# Mutating a minibinder against a Sciscionella DUF6292 protein

The target is a DUF6292 family protein from Sciscionella.

Target sequence: MYNESDIDWLDWALRTYVHRVAAGFGLGPGATCCEVAELANAYIALATPAPHRPDREAALVWDQRYGWAFGIETYSGEDLLILAYHTEKLLPEPDAVVTFVKSVRAEPENYPTPADPPRFDTTTEELTSQLLTYLPVVG

Starting binder sequence: PPIYSEEEARRRVNALGRRLMEILVPAGDADEARAIYDEARRIVDQMDSPEAAKYALYLDALEIVVERLQ

This is the structural model for those sequences.
């Protein structure tokens, strides 16, 4: 769905944003994976025990259509068992994602079992523009 | 200042955008970042294709970031 020039802008901006989210969990870029294909998506391996499943690890996924979701890695590593969606925004501030995970872990009853994922209608151009505003400035 | 064909303008804007994003992430030289931004904006301002609006939108976002560097 993307033309060639859009891939470079979106790929760079998405990786930067996801790395900043991962940094909020004390993780480096090696814990992350981003892909821009027909749709943009990302994954963060949290490397922590999943809620009520000490034999499994927790993870975050982000998807252009559904936003952030928190879940449990499967043994095969093919899929994530979703426990909760962050439904408020497609691109929350990095520390809001950290807060989301803490809230799910602390009070899971406040996150009903998802029947349907949220749906975002953000265009590729607006997605790229919003992601570019998260580029870090350290000076 | 040079006037580029649409194809050349597209290639140069993409290259300048990449350079700008690379310098901003490690908090590079603010004057250099502004210079790259200004050149990209100049090229986009002379473009005639529908892509010009897309690049202008991206540069609007990047200007916010460049301003924070200063």

Every structure and binding effect described here was predicted by computation, not measured.

## 1. Lys54Arg and Arg68Leu

Lys54Arg and Arg68Leu, both in the binder's third helix, left computed binding about level. Arginine preserved the positive charge at position 54, the salt bridge to target Asp6 and the contact with target Glu125. Leucine could not reproduce Arg68's hydrogen bond to the backbone of target Thr133, and it also lost touch with target Val137, suggesting that those contacts contributed little. The starting binder remained the working design.

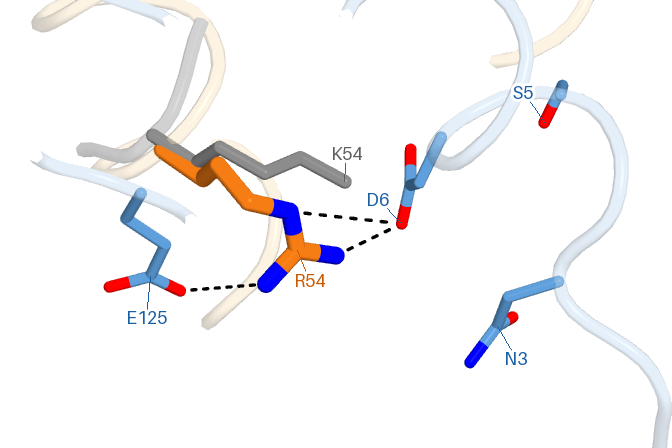
Lys54Arg near target Asp6 and Glu125, with the old side chain gray, the new one orange and target residues blue. These views use one predicted model apiece and draw its polar contacts as dashes; the text follows the consensus of the predictions, so the two can differ.

## 2. Tyr58Phe and Leu62Glu

With Tyr58Phe and Leu62Glu in the third helix, computed binding went down, and the pair was dropped. The model could not place this binder reliably. Tyr58 had rested against target Trp9, Glu125, Thr128, Ser129 and Leu132, and Leu62 against target Trp9 and Leu132. Burying a glutamate among hydrophobic groups is usually costly, but the missing tyrosine hydroxyl could also have mattered.

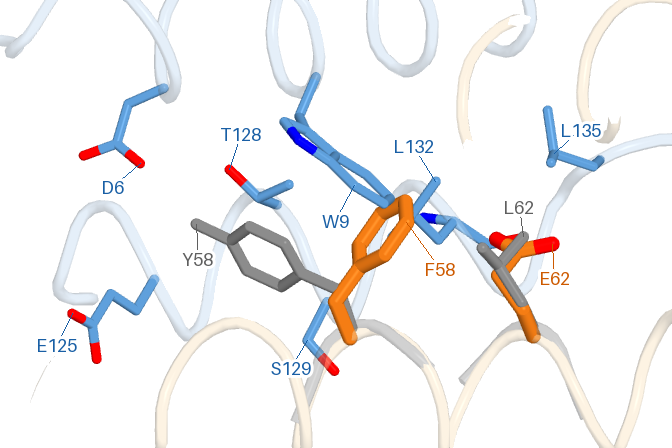
Tyr58Phe and Leu62Glu overlaid on the earlier pose, near target Trp9, Glu125 and Leu132.

## 3. Ala61Asp

Ala61Asp made the binder less likely to bind, by the model, and was not kept. The alanine's methyl group had pointed from the third helix toward target Ser129. With aspartate there was no dependable binding arrangement, perhaps because a larger, charged group did not fit so close to the target helix.

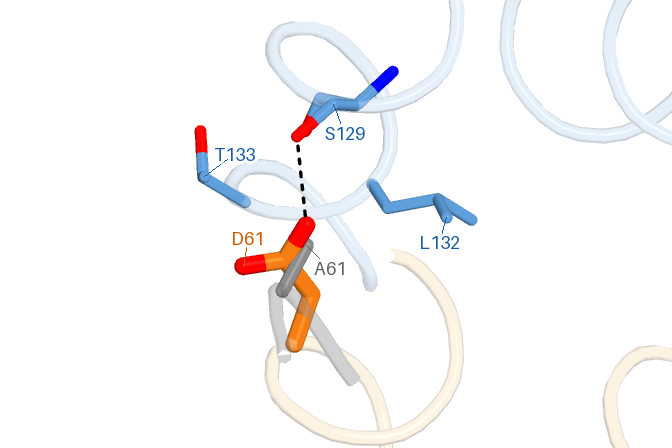
Ala61Asp beside target Ser129, Leu132 and Thr133.

## 4. Arg18Lys

Computed binding was essentially unchanged by Arg18Lys in the first helix. Arginine had only grazed target Asp8, and lysine only grazed target Trp12. Exchanging one long, positive side chain for another at the interface's edge apparently mattered little, and the working design kept arginine.

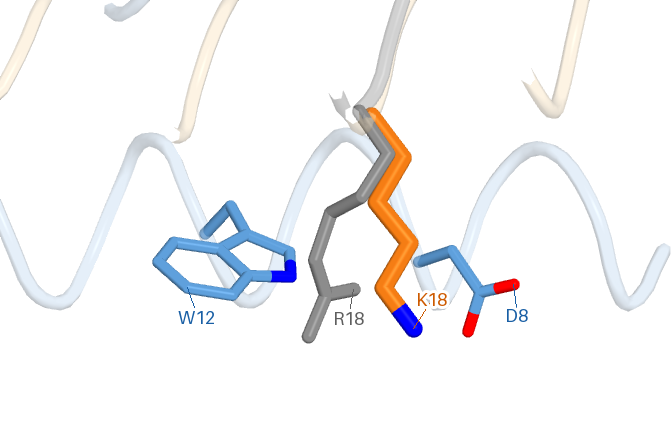
Arg18Lys near target Asp8 and Trp12.

## 5. Tyr55Phe and Val65Pro

Tyr55Phe and Val65Pro, both in the third helix, raised computed binding and gave a new working design. Phe55 touched target Trp9 more lightly than tyrosine had. Val65 had met target Thr133 and Leu135, whereas Pro65 met target Val137.

The whole binder shifted. Its Leu20 and Leu24 reached target Val138 and its Arg18 reached target Ile7, while the salt bridge from Lys54 to target Asp6 was among the contacts lost. Proline often bends a helix and may have helped reposition the binder, but neither mutation was tested alone.

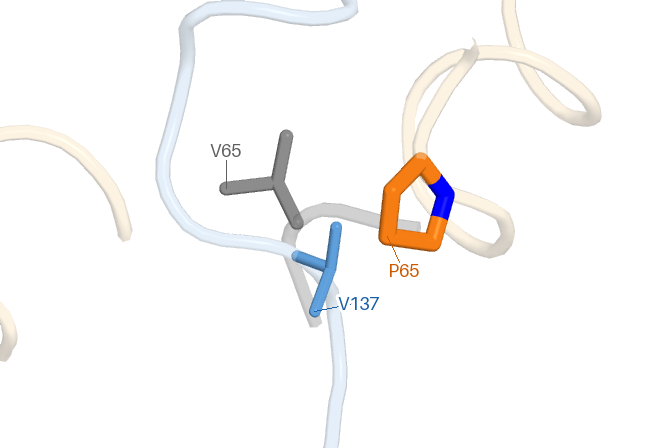
Val65Pro beside target Val137, with the old binder overlaid on the new pose.

## 6. Arg34Tyr and Ala61Ser

After Arg34Tyr and Ala61Ser, computed binding fell sharply, and both were discarded. Arg34, in the second helix, had contacted target Val138 and hydrogen-bonded to the backbone of target Gly139. Ala61 had faced target Ser129 and Leu132. The new binding geometry was uncertain. Losing the arginine's bond or crowding position 61 with a hydroxyl could each have been responsible.

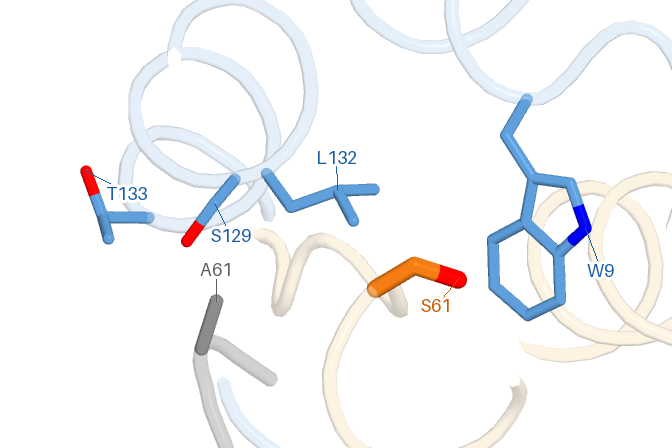
Ala61Ser overlaid on the earlier pose, near target Ser129, Leu132 and Thr133.

## 7. Arg34Met and Leu62Tyr

The candidate carrying Arg34Met and Leu62Tyr was far less likely to bind, by the model, and was set aside. It had no trustworthy pose. Methionine lacks the group with which Arg34 had bonded to target Gly139. Leu62 had nestled against target Leu132 and Leu135, with a backbone hydrogen bond to target Val138, and a tyrosine ring may have been too bulky there.

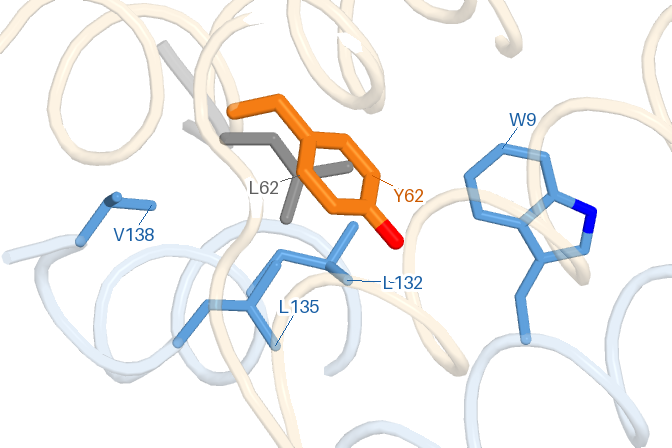
Leu62Tyr among target Trp9, Leu132, Leu135 and Val138.

## 8. Tyr58Phe

On its own, Tyr58Phe lowered computed binding, so tyrosine stayed. The ring still met target Trp9, Glu125, Thr128 and Leu132, but no longer Ser129. Binder Leu62 gained contact with target Trp9, while binder Leu20, Leu24 and Arg34 all let go of target Val138. The hydroxyl seems to have helped seat the ring at this partly polar site, although no hydrogen bond from it was evident.

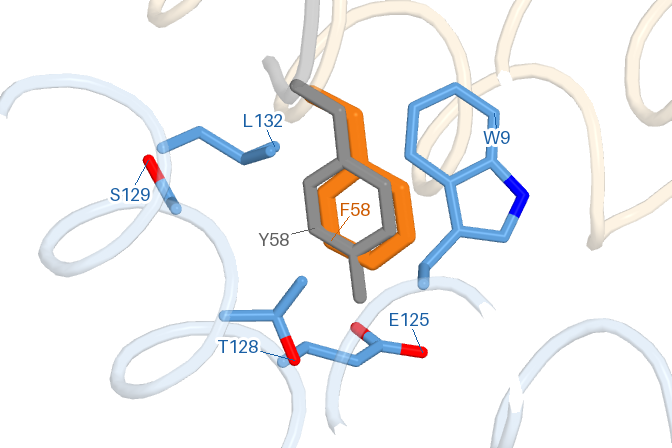
Tyr58Phe among target Trp9, Glu125, Thr128, Ser129 and Leu132.

## 9. Arg34Asn and Tyr58Leu

Arg34Asn with Tyr58Leu sent computed binding steeply down, and neither was retained. The model found no convincing placement. Asparagine is much shorter than the arginine that had reached target Gly139, and leucine lacks the broad ring that had bridged target Trp9 and the helix bearing Glu125 and Leu132. Since even phenylalanine had fallen short at position 58, leucine was a plausible contributor.

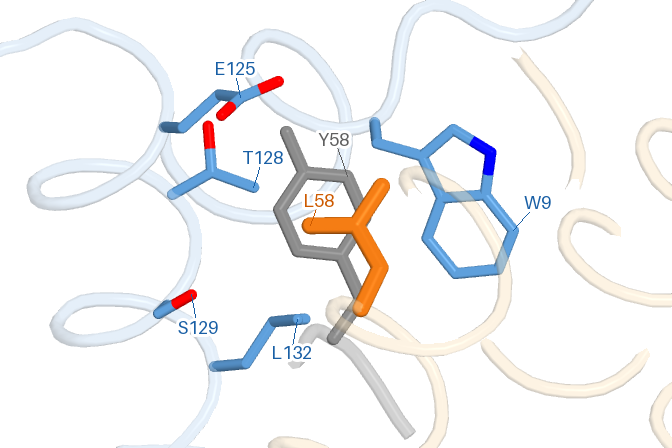
Tyr58Leu near target Trp9, Glu125 and Leu132.

## 10. Phe55Ile

Phe55Ile caused a large drop in computed binding and was rejected. Phe55 had only brushed target Trp9, so its contacts do not explain why the pose became unreliable. Both tyrosine and phenylalanine had been accommodated here, so an aromatic ring may have supported the binder's own packing better than branched isoleucine did.

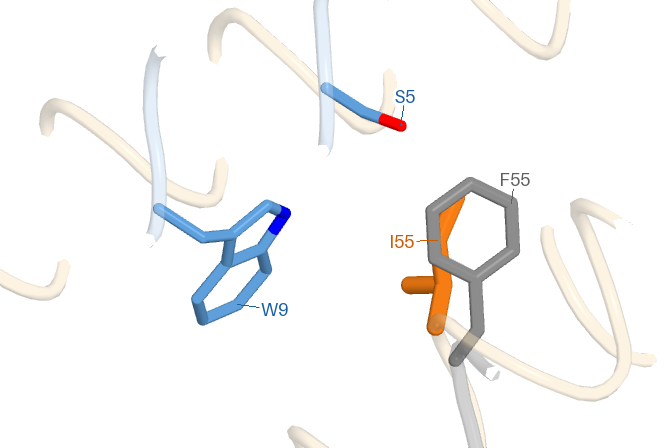
Phe55Ile near target Ser5 and Trp9.

## 11. Asn14Met

Computed binding went down with Asn14Met in the first helix, and the working design kept asparagine. Its amide had hydrogen-bonded to target Asp6 and Trp9. Methionine simply lay against target Ser5, Asp8 and Trp9, and the binder moved, regaining the salt bridge from Lys54 to target Asp6 but losing the hold of Leu20 and Leu24 on target Val138. Nonpolar contact was apparently a poor substitute for hydrogen bonds on this polar stretch.

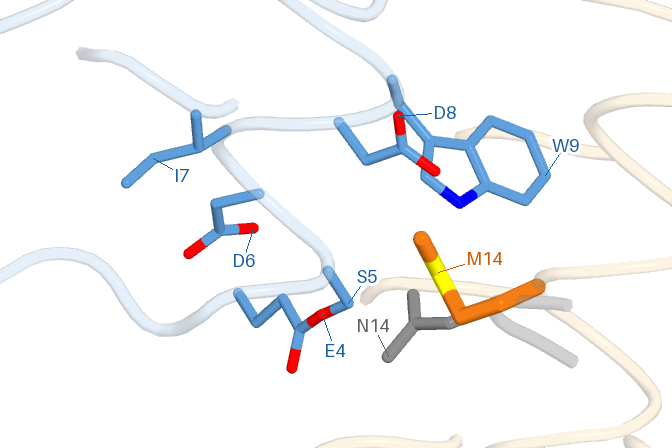
Asn14Met beside target Ser5, Asp6, Asp8 and Trp9.

## 12. Ala27Gly

Ala27Gly, in the loop after the first helix, made the binder more likely to bind, by the model, and joined the working design. Neither alanine nor glycine made lasting contact with the target, so the effect was probably indirect: glycine permits backbone angles that other residues resist.

The pose changed. Binder Leu24 now met target Pro136, Leu57 met target Glu125 and Leu62 met target Trp9, while Leu20, Leu24 and Arg34 left target Val138. Those Val138 contacts had also vanished with Tyr58Phe, so their loss alone was no guide to the outcome.

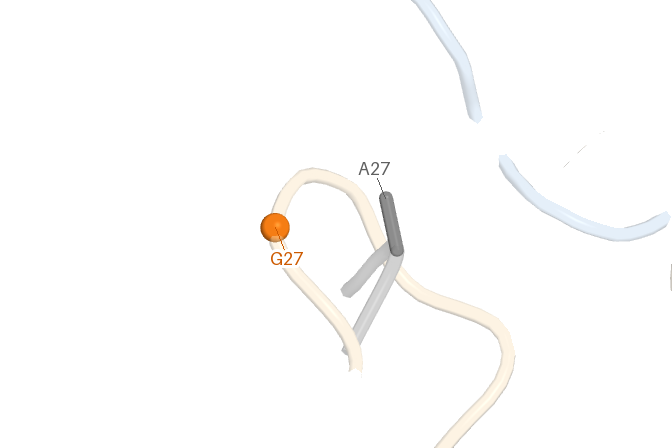
Ala27Gly with the old binder overlaid on the new pose and no target residue close enough to draw.

## 13. Pro26Glu and Leu57Tyr

Together, Pro26Glu in the loop and Leu57Tyr in the third helix reduced computed binding, and they were not carried forward. Proline had lain against target Val137 and Val138, whereas glutamate only skimmed Val138. Tyr57 kept leucine's contact with target Ser129 but lost Glu125. Binder Arg68 and Leu69 reached target Val137, but Leu24, Ile64 and Pro65 each lost a neighbor on the target. A charge beside the nonpolar target tail and extra bulk at position 57 were both possible causes.

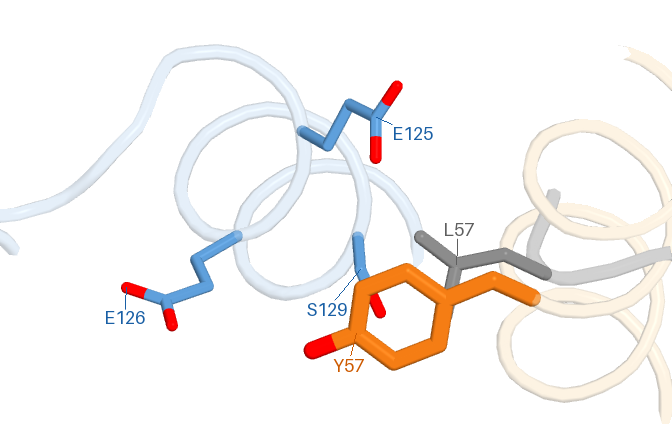
Leu57Tyr near target Glu125, Glu126 and Ser129.

## 14. Arg18Lys and Ala61Gly

Computed binding went up with Arg18Lys and Ala61Gly, and this candidate became the working design. Arg18 had no persistent partner, and lysine merely brushed target Glu4. Ala61 had pressed against target Ser129, while glycine lightly touched Ser129, Leu132 and Thr133.

Nearby, binder Leu57 gained a contact with target Glu126 and a backbone hydrogen bond to target Ser129; Leu24 moved from target Pro136 to Val137. Removing a methyl group may have let the helices approach more closely, though this candidate alone could not separate the mutations.

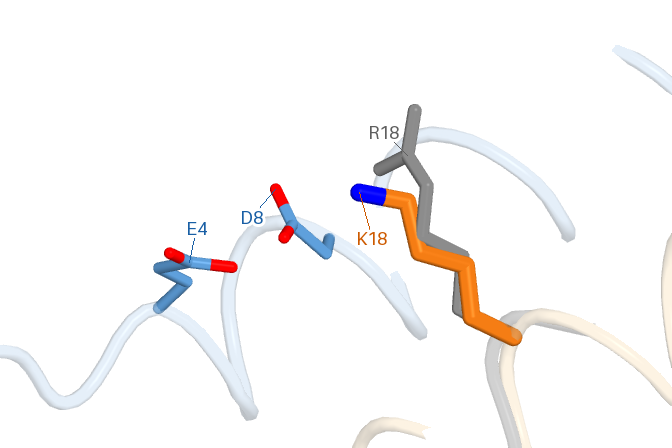
Arg18Lys near target Glu4 and Asp8.

## 15. Ile64Leu and Leu69Met

Ile64Leu and Leu69Met, near the end of the third helix, left the binder much less likely to bind, by the model, and were abandoned. Ile64 had contacted target Thr133 and Leu69 target Val137. Both replacements were hydrophobic and similar in size, yet the binder could no longer be positioned with confidence. Shape may have mattered, but the contacts do not account for so large an effect.

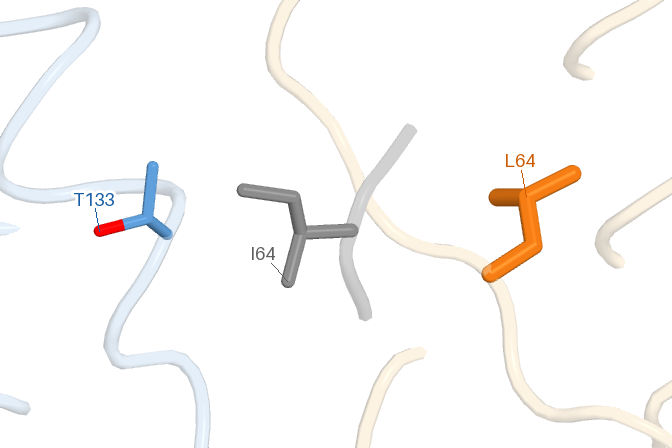
Ile64Leu overlaid on the earlier pose, beside target Thr133.

## 16. Pro26Phe and Arg68Ser

For Pro26Phe with Arg68Ser, computed binding declined, and the working design stood. Proline had fitted against target Pro136 and Val137; phenylalanine instead met target Trp12, as did binder Val25. Ser68 contacted target Val137, which arginine had only grazed. Binder Leu24 lost target Leu135 and Val137, and Ile64 lost target Thr133. The loop seems to have been drawn away from the target's tail, although the serine's share is unknown.

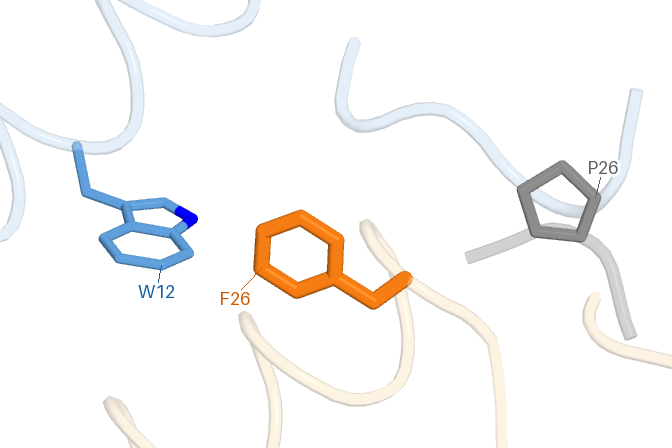
Pro26Phe beside target Trp12, with the old binder overlaid on the new pose.

## 17. Tyr58Pro and Leu62Tyr

Tyr58Pro and Leu62Tyr brought computed binding down heavily and were not adopted. No credible pose emerged. Both original residues had contacted target Trp9 and Leu132, and Tyr58 also target Glu125 and Thr128. Proline removed that ring and may have distorted the helix, while tyrosine added bulk at position 62.

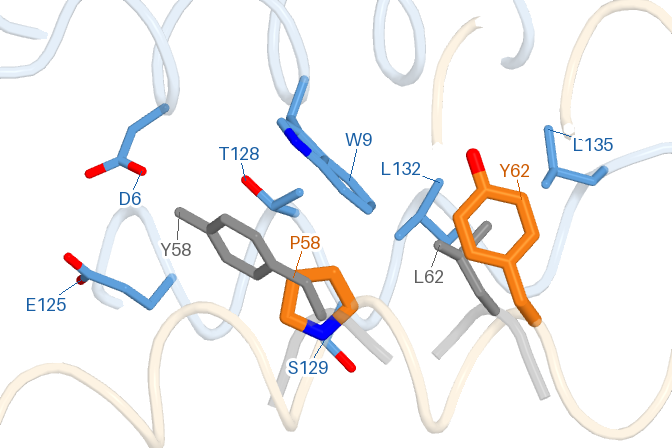
Tyr58Pro and Leu62Tyr near target Trp9, Glu125, Thr128 and Leu132.

## 18. Leu62Tyr

With Leu62Tyr alone, the binder was far less likely to bind, by the model, so leucine stayed. Its fit against target Trp9 and Leu132 gave way to an uncertain pose. This mutation could therefore have sufficed for the losses in candidates 7 and 17. Together with the glutamate-containing candidate, it suggested a site suited to a nonpolar side chain of modest size.

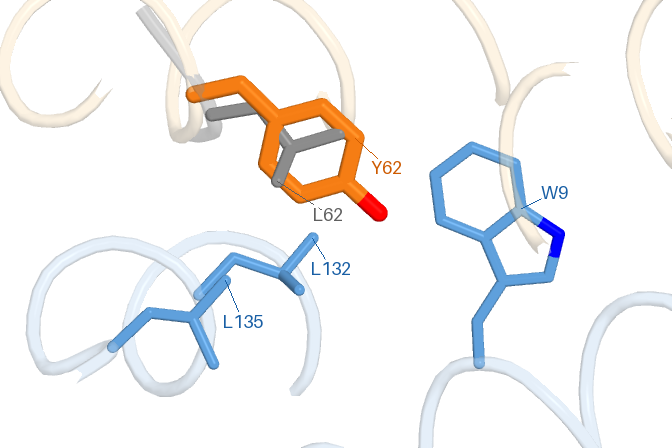
Leu62Tyr overlaid on the earlier pose, among target Trp9, Leu132 and Leu135.

## 19. Lys18Arg

Reversing the earlier change with Lys18Arg made no appreciable difference to computed binding, and lysine was retained. Arginine lay against target Ile7, whereas lysine had brushed target Glu4. Because Gly61 was still present, this comparison pointed to Ala61Gly as the source of the gain in candidate 14.

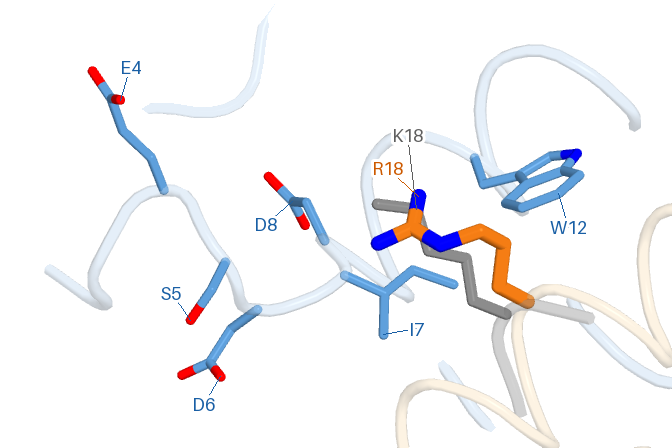
Lys18Arg near target Glu4, Ile7 and Asp8.

## The resulting design

The best design was candidate 14, carrying Arg18Lys, Ala27Gly, Tyr55Phe, Ala61Gly and Val65Pro. Its computed binding was far above that of the starting binder, and its interface was predicted with confidence.

Final sequence: PPIYSEEEARRRVNALGKRLMEILVPGGDADEARAIYDEARRIVDQMDSPEAAKFALYLDGLEIPVERLQ

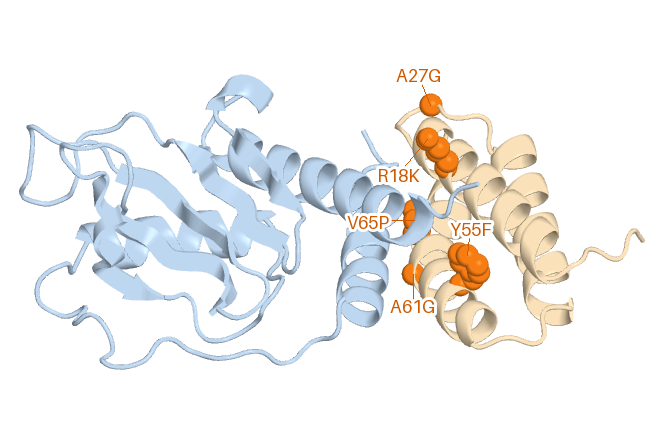
The final complex, with the target pale blue, the binder pale orange and side chains that differ from the start as orange spheres.

## What this target wants from a binder

The predictions favored a hydrophobic center over target Trp9 and Leu132, supplied by binder Met21, Tyr58 and Leu62. Met21 was never varied. Tyrosine was preferred to phenylalanine at position 58, and leucine to tyrosine at 62. Beside target Trp9, the model favored an aromatic ring at binder position 55 and hydrogen-bonding asparagine at 14.

Against the target helix around Ser129, glycine was favored at binder position 61, with Leu57 alongside and Ile64 meeting target Thr133. The target's tail, from Leu135 to Val137, was covered by nonpolar binder residues Leu24, Pro26, Pro65 and Leu69, probably helped indirectly by Gly27. Evidence for positions 26, 57, 64, 65 and 69 came only from paired mutations. Binder position 18 accepted either lysine or arginine, and the salt bridge to target Asp6 appeared dispensable.

The predictions argued most directly against aspartate at binder position 61, tyrosine at 62, isoleucine at 55, methionine at 14 and removal of the Tyr58 hydroxyl. Overall, they favored a close fit to the target helix, with room left by a small residue at 61 and the central hydrophobic contacts intact.